The nanobody in this tutorial covers a patch of an SCO family protein made up of the target's last helix, the tail beyond it, the end of a neighbouring helix and nearby loops.

The target: MMNRQFYSRAVALLILLGFPLGFFFYYKQKIDALPHQAKTVQTFWNTPYFKYQTQNGDSLSADDLKGFIYVADFIYTNCGSMCPNLSKTMSDIETNFTDNQKLKLVSFSVDPERDSVPALKQYAARFGARDGKWYFLRGQKDSVLRMAEEGFKLPVVANDHPMAGDEFAHSERIVLVDANGMIRGFYNGFEKDRVDSLNNNIAKLLVELQGTLPL

The starting nanobody: QVQLVESGGGMVQPGGSLRLSCAASGFTFSDYYMSWVRRAPGKGPEWVSTIASKTGNAYYADSVKGRFTISRDNAKNTLYLQMNSLKPEDTALYYCARLNTDGDPYDPKPYWGQGTQVTVSS

This is the structural model for those sequences.
């Protein structure tokens, strides 16, 4: 008699606990069995089109960079300490990938009135830029600023109250662009962990560029 | 002809170690970036590590950083992957890859080996 009521309560507890637990484990097992997608570098949006003059006097367009992975920044040669420090980071990236022709570097001048072709060539030489690997680009000021703000979505505008070496608000960011012209990331060029992540993601995109991987 | 032959795979317990090798022939090994890529059952390919041709700079996926070490011996034309502290999620077919590093944007022909199986199970 008393044992029958124990069995009834034990059966009820098994159903009340076992069914939710069984459902939870079935659901968890089903989720865990789903294929994991390959982890890729994040995707943002396409770069804007551009065609600007290089430090060598010829021109480079966004279409010329298709098929290459590149990193981009925005600078001007009369900048105080920020642009030289950012250009040092870019120089280190150039050195890290010195024997890989699939990586290019691009620096856009936001001050074309002072950043002539000879001025950009001298600045490029200061940081060891190699022809065909690191380009310094100049174009019309309003075009470059619009491209930076509307296309790359970076805050690169003239300061209302400039001080020496601070005539433009500019980004400390280095932009990673893949071989299809897609922005893949923004990296603080002054933070070592971020630059290390950038270098690792360059290496990862170089593998992704190779097309079909083994199935 | 270009050939890449992986070896050194096998079964290990969690926390164990393996060393993969990739014997390269048919090209100037020291001129090329080399990579390890893996493919787990039911998953797409996953980049593991890359090593530069001349600088020897090494790059790692976050999932293996601190546990795996890529290296190369250009005198022996051999690429290595030392895998320590192995986890069940490291179970995969591991491929050696030669990257196209030249300036031709329209010739992206990597070369892959046949792969070597790594199985980590308790």
């Amino acid at each position: 008699m008393m044992n029958r009521q124990f069995y009834s309560r034990a059966v009820a507890l098994l159903i009340l606990l076992g069914f939710p637990l069984g459902f939870f484990f079935y659901y968890k097992q089903k989720i865990d069995a789903l294929p994991h997608q390959a982890k890729t570098v994040q995707t943002f949006w396409n770069t804007p089109y551009f065609k600007y003059q290089t430090q060598n006097g010829d021109s480079l367009s966004a279409d010329d960079l298709k098929g290459f992975i590149y990193v981009a920044d925005f600078i001007y040669t009369n900048c105080g300490s920020m642009c030289p420090n950012l250009s040092k980071t870019m120089s280190d990236i150039e050195t890290n990938f010195t024997d890989n022709q699939k990586l290019k570097l691009v620096s856009f001048s936001v001050d074309p009135e002072r950043d002539s072709v000879p001025a950009l060539k001298q600045y490029a030489a200061r940081f060891g830029a190699r022809d065909g690997k690191w380009y310094f680009l100049r174009g019309q000021k309003d075009s470059v600023l619009r491209m930076a703000e509307e296309g790359f979505k970076l805050p690169v505008v003239a300061n209302d109250h400039p001080m020496a070496g601070d005539e433009f608000a500019h980004s400390e960011r280095i932009v990673l662009v893949d071989a299809n012209g897609m922005i893949r990331g923004f990296y603080n060029g002054f933070e070592k962990d971020r630059v290390d992540s950038l270098n690792n993601n360059i290496a990862k995109l170089l593998v992704e560029l190779q097309g079909t991987l083994p199935l | 002809q270009v050939q890449l032959v992986e070896s050194g795979g096998g079964m290990v317990q969690p926390g164990g170690s393996l060393r993969l090798s990739c014997a390269a022939s048919g090209f100037t090994f020291s001129d090329y970036y080399m990579s390890w890529v893996r493919r787990a059952p039911g998953k797409g390919p996953e980049w593991v590590s890359t090593i530069a041709s001349k600088t020897g700079n090494a790059y790692y996926a976050d999932s293996v950083k601190g546990r795996f070490t890529i290296s190369r011996d250009n005198a022996k034309n051999t690429l290595y992957l030392q895998m320590n502290s192995l986890k069940p999620e490291d179970t995969a077919l591991y491929y050696c890859a030669r990257l196209n590093t030249d300036g031709d944007p329209y010739d992206p022909k990597p070369y892959w080996g046949q792969g070597t199986q790594v199985t980590v199970s308790s």

All structures and changes in binding here are computed, not measured. Residues are numbered sequentially along each chain, without an antibody numbering scheme. Each mutant is made from, and compared with, the template, meaning the best design so far.

How would you rate Y33F, in the binder's CDR1 loop, as a change to binding? Harmful, the prediction says. Tyr33 rests against the target's Phe97, Asp99 and Asn100, and phenylalanine keeps the same neighbours. Only the hydroxyl is gone, so a polar group may be useful here, although the contacts do not explain the loss.

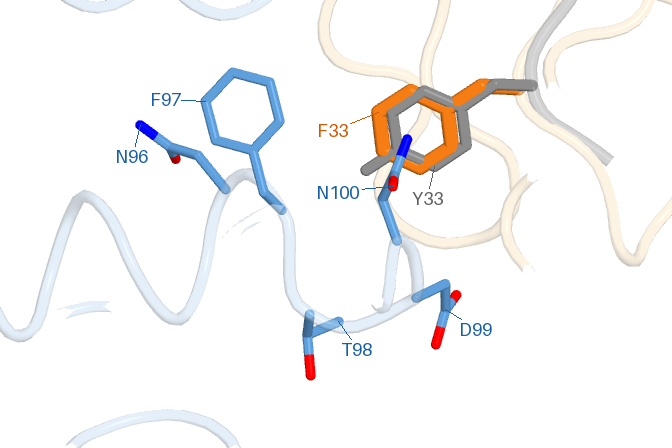
Y33F, with the old side chain in gray, the new one in orange and target residues Asn96 to Asn100 in blue. Throughout, dashed lines are the polar contacts of just the one model drawn; the description keeps to bonds found in a majority of the models.

How does the Y33E mutant fare against the target, compared with the template? It is predicted to fare far worse. Glutamate swaps the ring that lies against the target's Phe97 for a negative charge, which the target's Asp99 may repel. The mutant has no reliable modelled position on the target, so its new contacts are unknown.

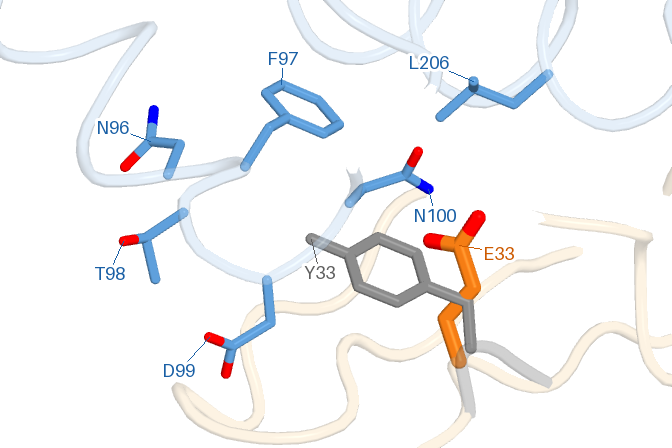
Y33E, overlaid on the template's pose, near target residues Phe97, Asp99, Asn100 and Leu206.

Would you keep or drop Y59T, a replacement in CDR2? Drop it, since predicted binding suffers badly. Tyr59 spans both target helices, touching Phe97 on one and Asn199, Asn200 and Ala203 on the other. Threonine is probably too short to bridge them, and no convincing complex emerges.

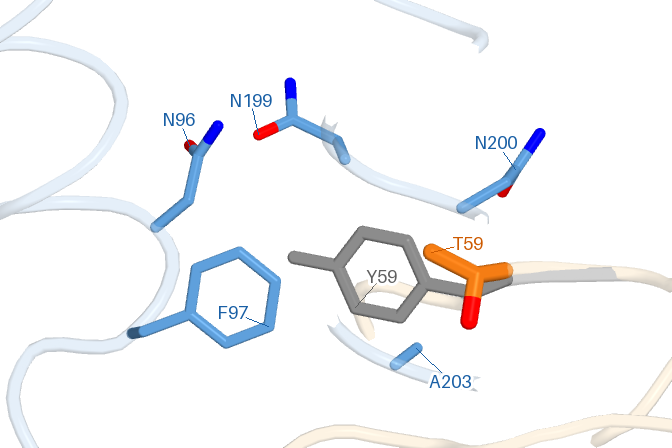
Y59T, set on the template's pose, with target residues Phe97, Asn199, Asn200 and Ala203.

Does Y33D damage binding to the target? It does, severely, according to the model, which cannot place this mutant with confidence. Aspartate is even shorter than glutamate, so it likely gives up tyrosine's packing on the target's Phe97 while again bringing an acid near the target's Asp99.

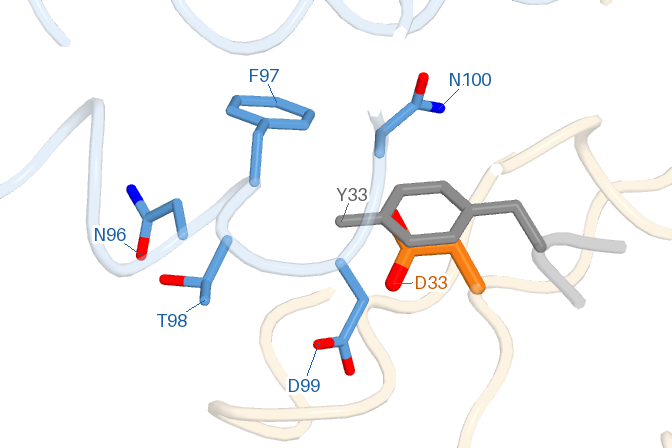
Y33D beside the target's Asn96, Phe97, Asp99 and Asn100.

What rating would you give Y33N? Very harmful, by prediction. Asparagine resembles aspartate without the charge, yet the template's contacts again give way to an uncertain pose. Repulsion alone therefore seems an incomplete explanation at this position, and losing the large ring probably matters too.

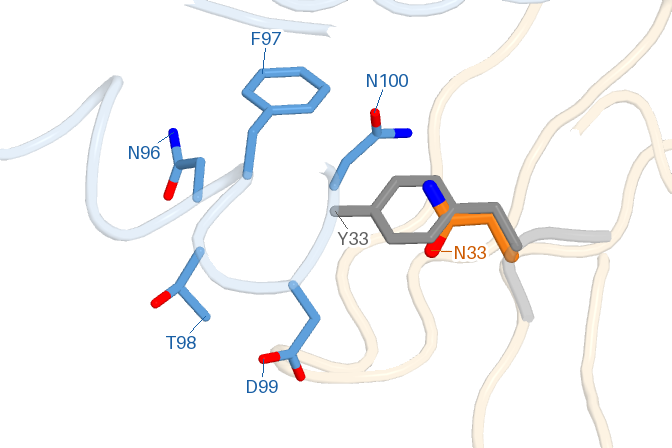
Y33N, superimposed on the template's pose, facing target residues Asn96 to Asn100.

How does P110A in CDR3 compare with the template? Its computed binding is much weaker. Pro110 sits against Gln210 in the target's tail, whereas the alanine mutant has no dependable bound arrangement. Because proline restricts the backbone, it may hold CDR3 in shape as well as supply that contact.

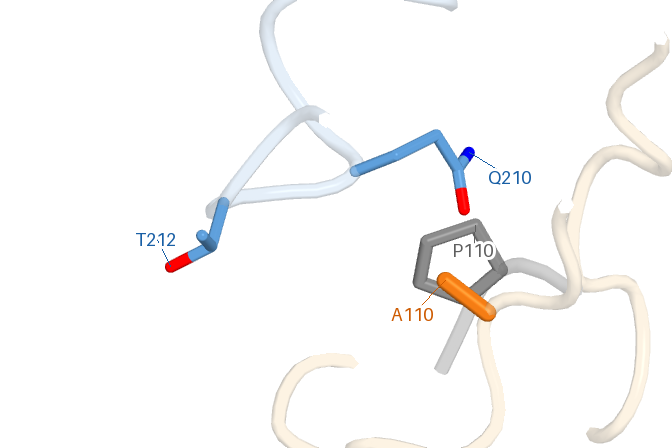
P110A, overlaid on the template's pose, with the target's Gln210 and Thr212.

Is L99R, at the start of CDR3, one to keep or to drop? Drop it, as binding is expected to fall sharply. Leu99 nestles against the target's Val207 and Gln210. Arginine would plausibly force a long, charged side chain against the nonpolar valine, though the modelled complex is too uncertain to show this.

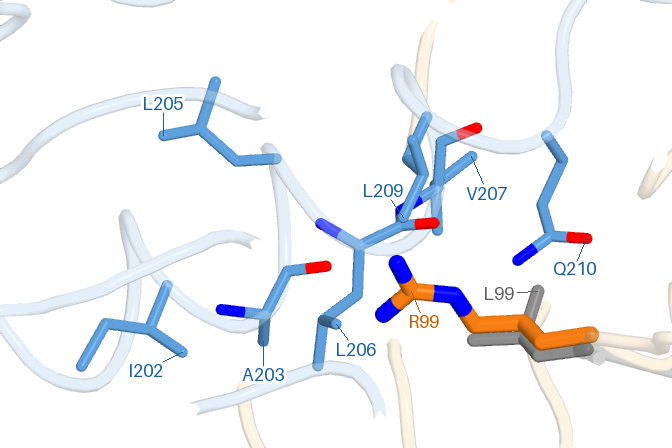
L99R, placed on the template's pose, among target residues including Leu206, Val207 and Gln210.

Does N100V, in the binder's CDR3, hurt binding? It doesn't; predicted binding stays about level, and the template is unchanged. The binder's Asn100 makes a backbone hydrogen bond with the target's Gln210. The valine mutant loses that bond but touches the target's Lys102, while the binder's Trp112 picks up contact with Gln210. These changes may roughly cancel.

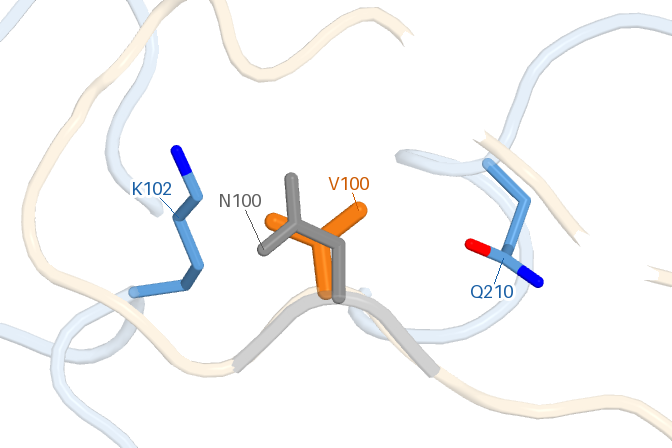
N100V in the binder, with the target's Lys102 and Gln210.

How would you judge K54H in CDR2? Strongly harmful, the model suggests. Lys54 lies against the target's Asp99, where a positive charge should be welcome. Histidine is shorter and mostly uncharged, so it may lose that attraction, but there is no trustworthy pose in which to check.

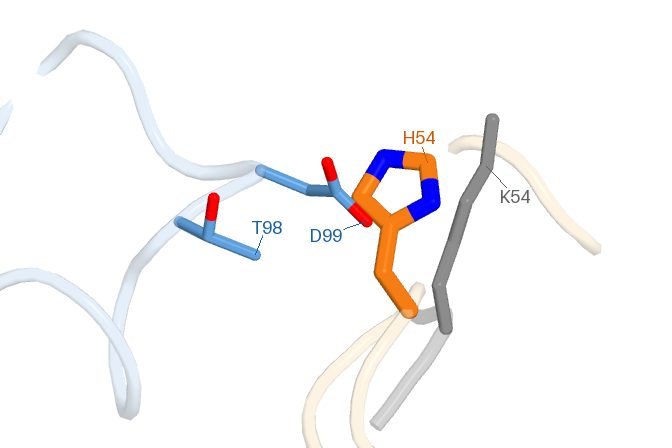
K54H, laid over the template's pose, next to the target's Thr98 and Asp99.

How does the CDR1 mutant S35R fare beside the template? Far worse, in the prediction. Ser35 only grazes the target's Val207, and with arginine the model settles on no clear complex. A light contact need not mean spare room, and this spot probably cannot accommodate so much bulk and charge.

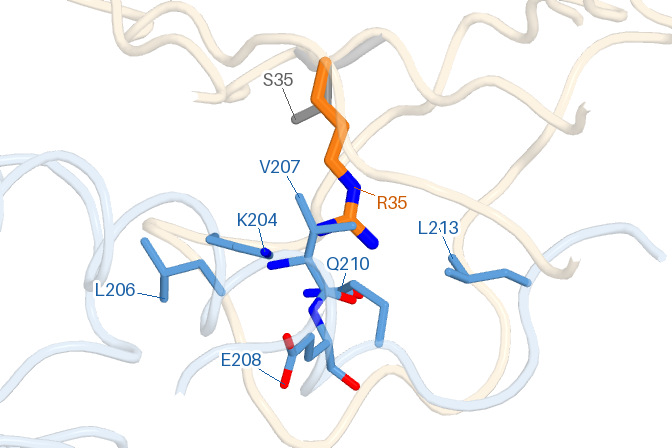
S35R, set on the template's pose, near target residues including Lys204, Val207 and Glu208.

Would you keep or drop D102S in CDR3? Keep it; predicted binding improves, and this mutant becomes the template. Asp102 hardly reaches the target's Gln101 and Lys102, whereas Ser102 makes a backbone hydrogen bond with Lys102. Elsewhere, the binder's Thr50 loses contact with the target's Ala203. An acid might look like the natural partner for lysine, but a small, neutral residue may let the loop settle closer.

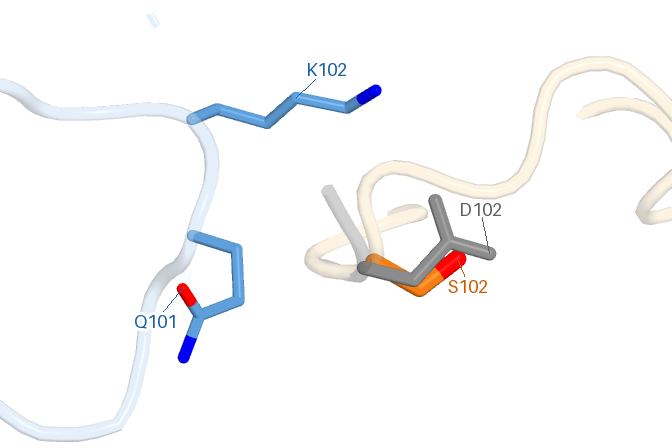
D102S alongside the target's Gln101 and Lys102.

Does Y33W damage binding? It doesn't; modelled binding improves, and Trp33 joins Ser102 in the template. Just before this replacement, Tyr33 both lies against the target's Phe97, Asp99 and Asn100 and hydrogen-bonds to Asp99. Tryptophan preserves all of this, so the contacts alone do not explain the gain. Its broader ring may cover the patch more fully while still offering a hydrogen bond donor.

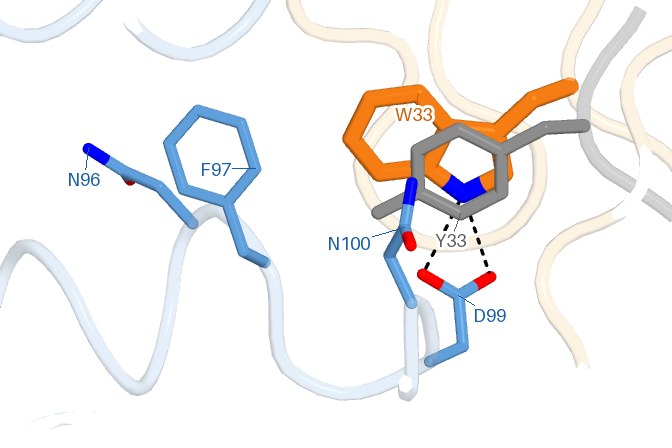
Y33W with target residues Asn96, Phe97, Asp99 and Asn100.

How would you rate W33D on this template? Very harmful to predicted binding. Tryptophan's packing and its hydrogen bond to the target's Asp99 disappear, leaving aspartate just brushing the target's Asn100. The binder's Thr101 gains contact with Asp99, but its Ser102 loses the bond to the target's Lys102, suggesting that the disturbance spreads to CDR3.

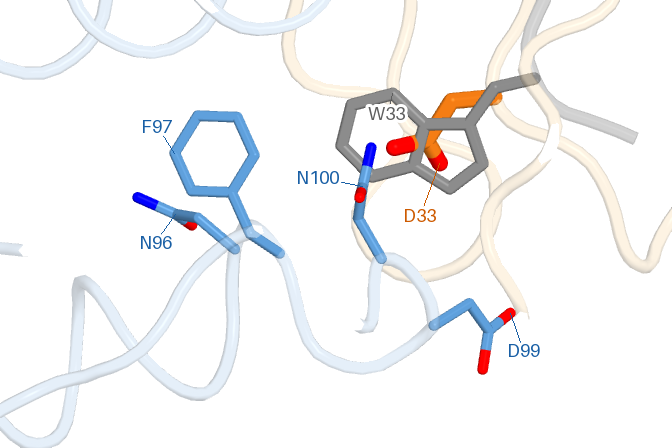
W33D facing the target's Asn96, Phe97, Asp99 and Asn100.

Can you say briefly how P108N, in CDR3, compares with the template? It is predicted to fare better, and it is carried forward. Pro108 has no lasting contact with the target, while Asn108 hydrogen-bonds to the target's Lys102 and leans on its Leu209. The binder's Asp107 also gains a backbone hydrogen bond with Lys102. An amide suits a lysine partner, and removing this proline may free the loop to approach.

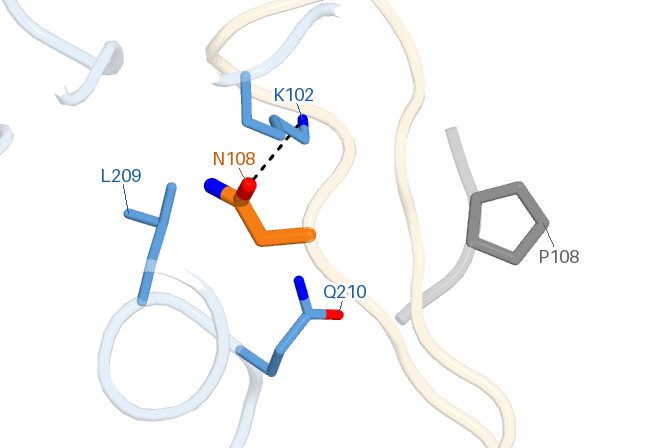
P108N, with the old binder laid onto the new pose, near the target's Lys102, Leu209 and Gln210.

Should Y59N be kept or dropped? Drop it, because computed binding weakens. Asparagine hydrogen-bonds to the target's Asn200 and stays against Asn200 and Ala203, but loses tyrosine's reach to Phe97 and Asn199. The new bond apparently cannot make up for a ring that spans both helices.

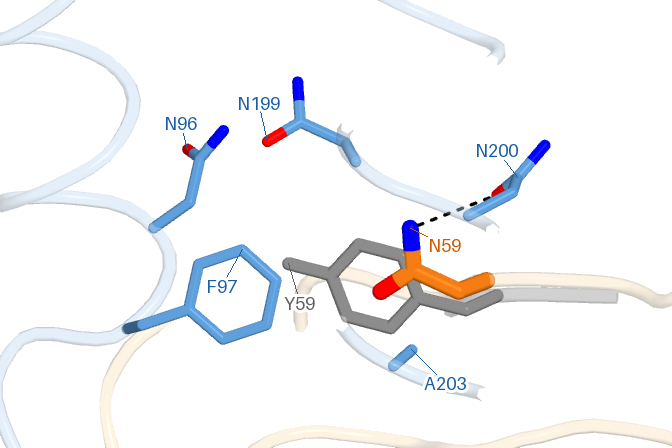
Y59N with target residues Phe97, Asn199, Asn200 and Ala203.

Is W33H damaging to binding? It is, and the predicted loss is large. Where tryptophan covers the target's Phe97 and bonds to its Asp99, histidine merely skims Asp99 and the adjacent Asn100. Histidine is aromatic and can donate a hydrogen bond, so the size and nonpolar surface of the ring seem to count as well.

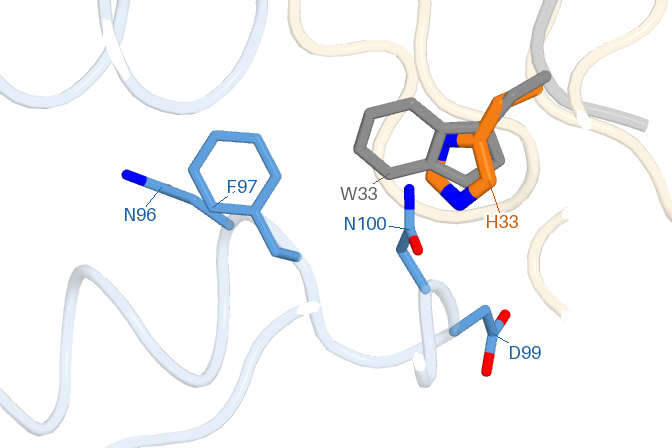
W33H beside the target's Asn96, Phe97, Asp99 and Asn100.

What is your rating of N100Y in the binder? Harmful, by prediction, so the template stands. Tyrosine retains asparagine's backbone hydrogen bond with the target's Gln210, adds packing against Lys102 and Gln210, and bonds to the backbone of Leu209. However, the binder's Ser102 and Asp104 lose their backbone bonds with the target's Lys102, and its Pro105 leaves the target's Gly67. The bulky ring appears to gain its contacts at the expense of the rest of the loop.

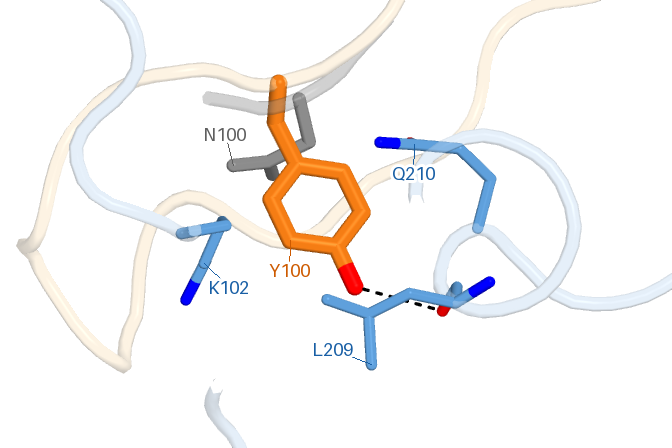
N100Y in the binder, with target residues Lys102, Leu209 and Gln210.

The best design of the series combines Y33W, D102S and P108N. It ranks far above the starting nanobody in predicted binding, and its interface is modelled with confidence.

Its sequence: QVQLVESGGGMVQPGGSLRLSCAASGFTFSDYWMSWVRRAPGKGPEWVSTIASKTGNAYYADSVKGRFTISRDNAKNTLYLQMNSLKPEDTALYYCARLNTSGDPYDNKPYWGQGTQVTVSS

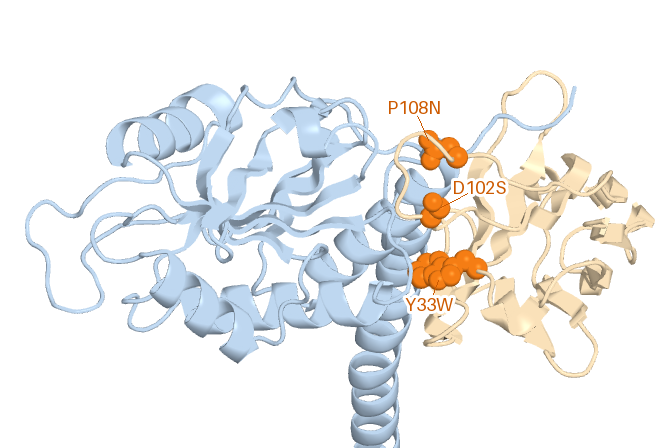
The whole final complex, with the target in pale blue, the binder in pale orange and the side chains that differ from the start as orange spheres.

Around the target's Phe97 and Asp99, the predictions favor large aromatic side chains. Binder position 33 does best with tryptophan, followed by tyrosine, probably because both combine broad packing with a hydrogen bond donor. Tyrosine is preferred at binder position 59, where it bridges the helices, and lysine over histidine at 54, beside the target's Asp99.

In CDR3, the predictions favor Leu99 against the target's Val207 and Pro110 against its Gln210, with small, neutral, polar residues at 102 and 108 joining the hydrogen bonds around the target's Lys102. Binder position 100 accepts either asparagine or valine. The framework adds nonpolar contacts, with Trp47 on the target's last helix and Val37, Pro45, Tyr95 and Trp112 around the target's Leu213, although no mutant tests these.

The predictions disfavor smaller or acidic residues at binder position 33, short side chains at 59, and arginine at 35 or 99, near the target's Val207. They also weigh against a bulky ring at binder position 100, where new local contacts come with the loss of backbone hydrogen bonds further along CDR3.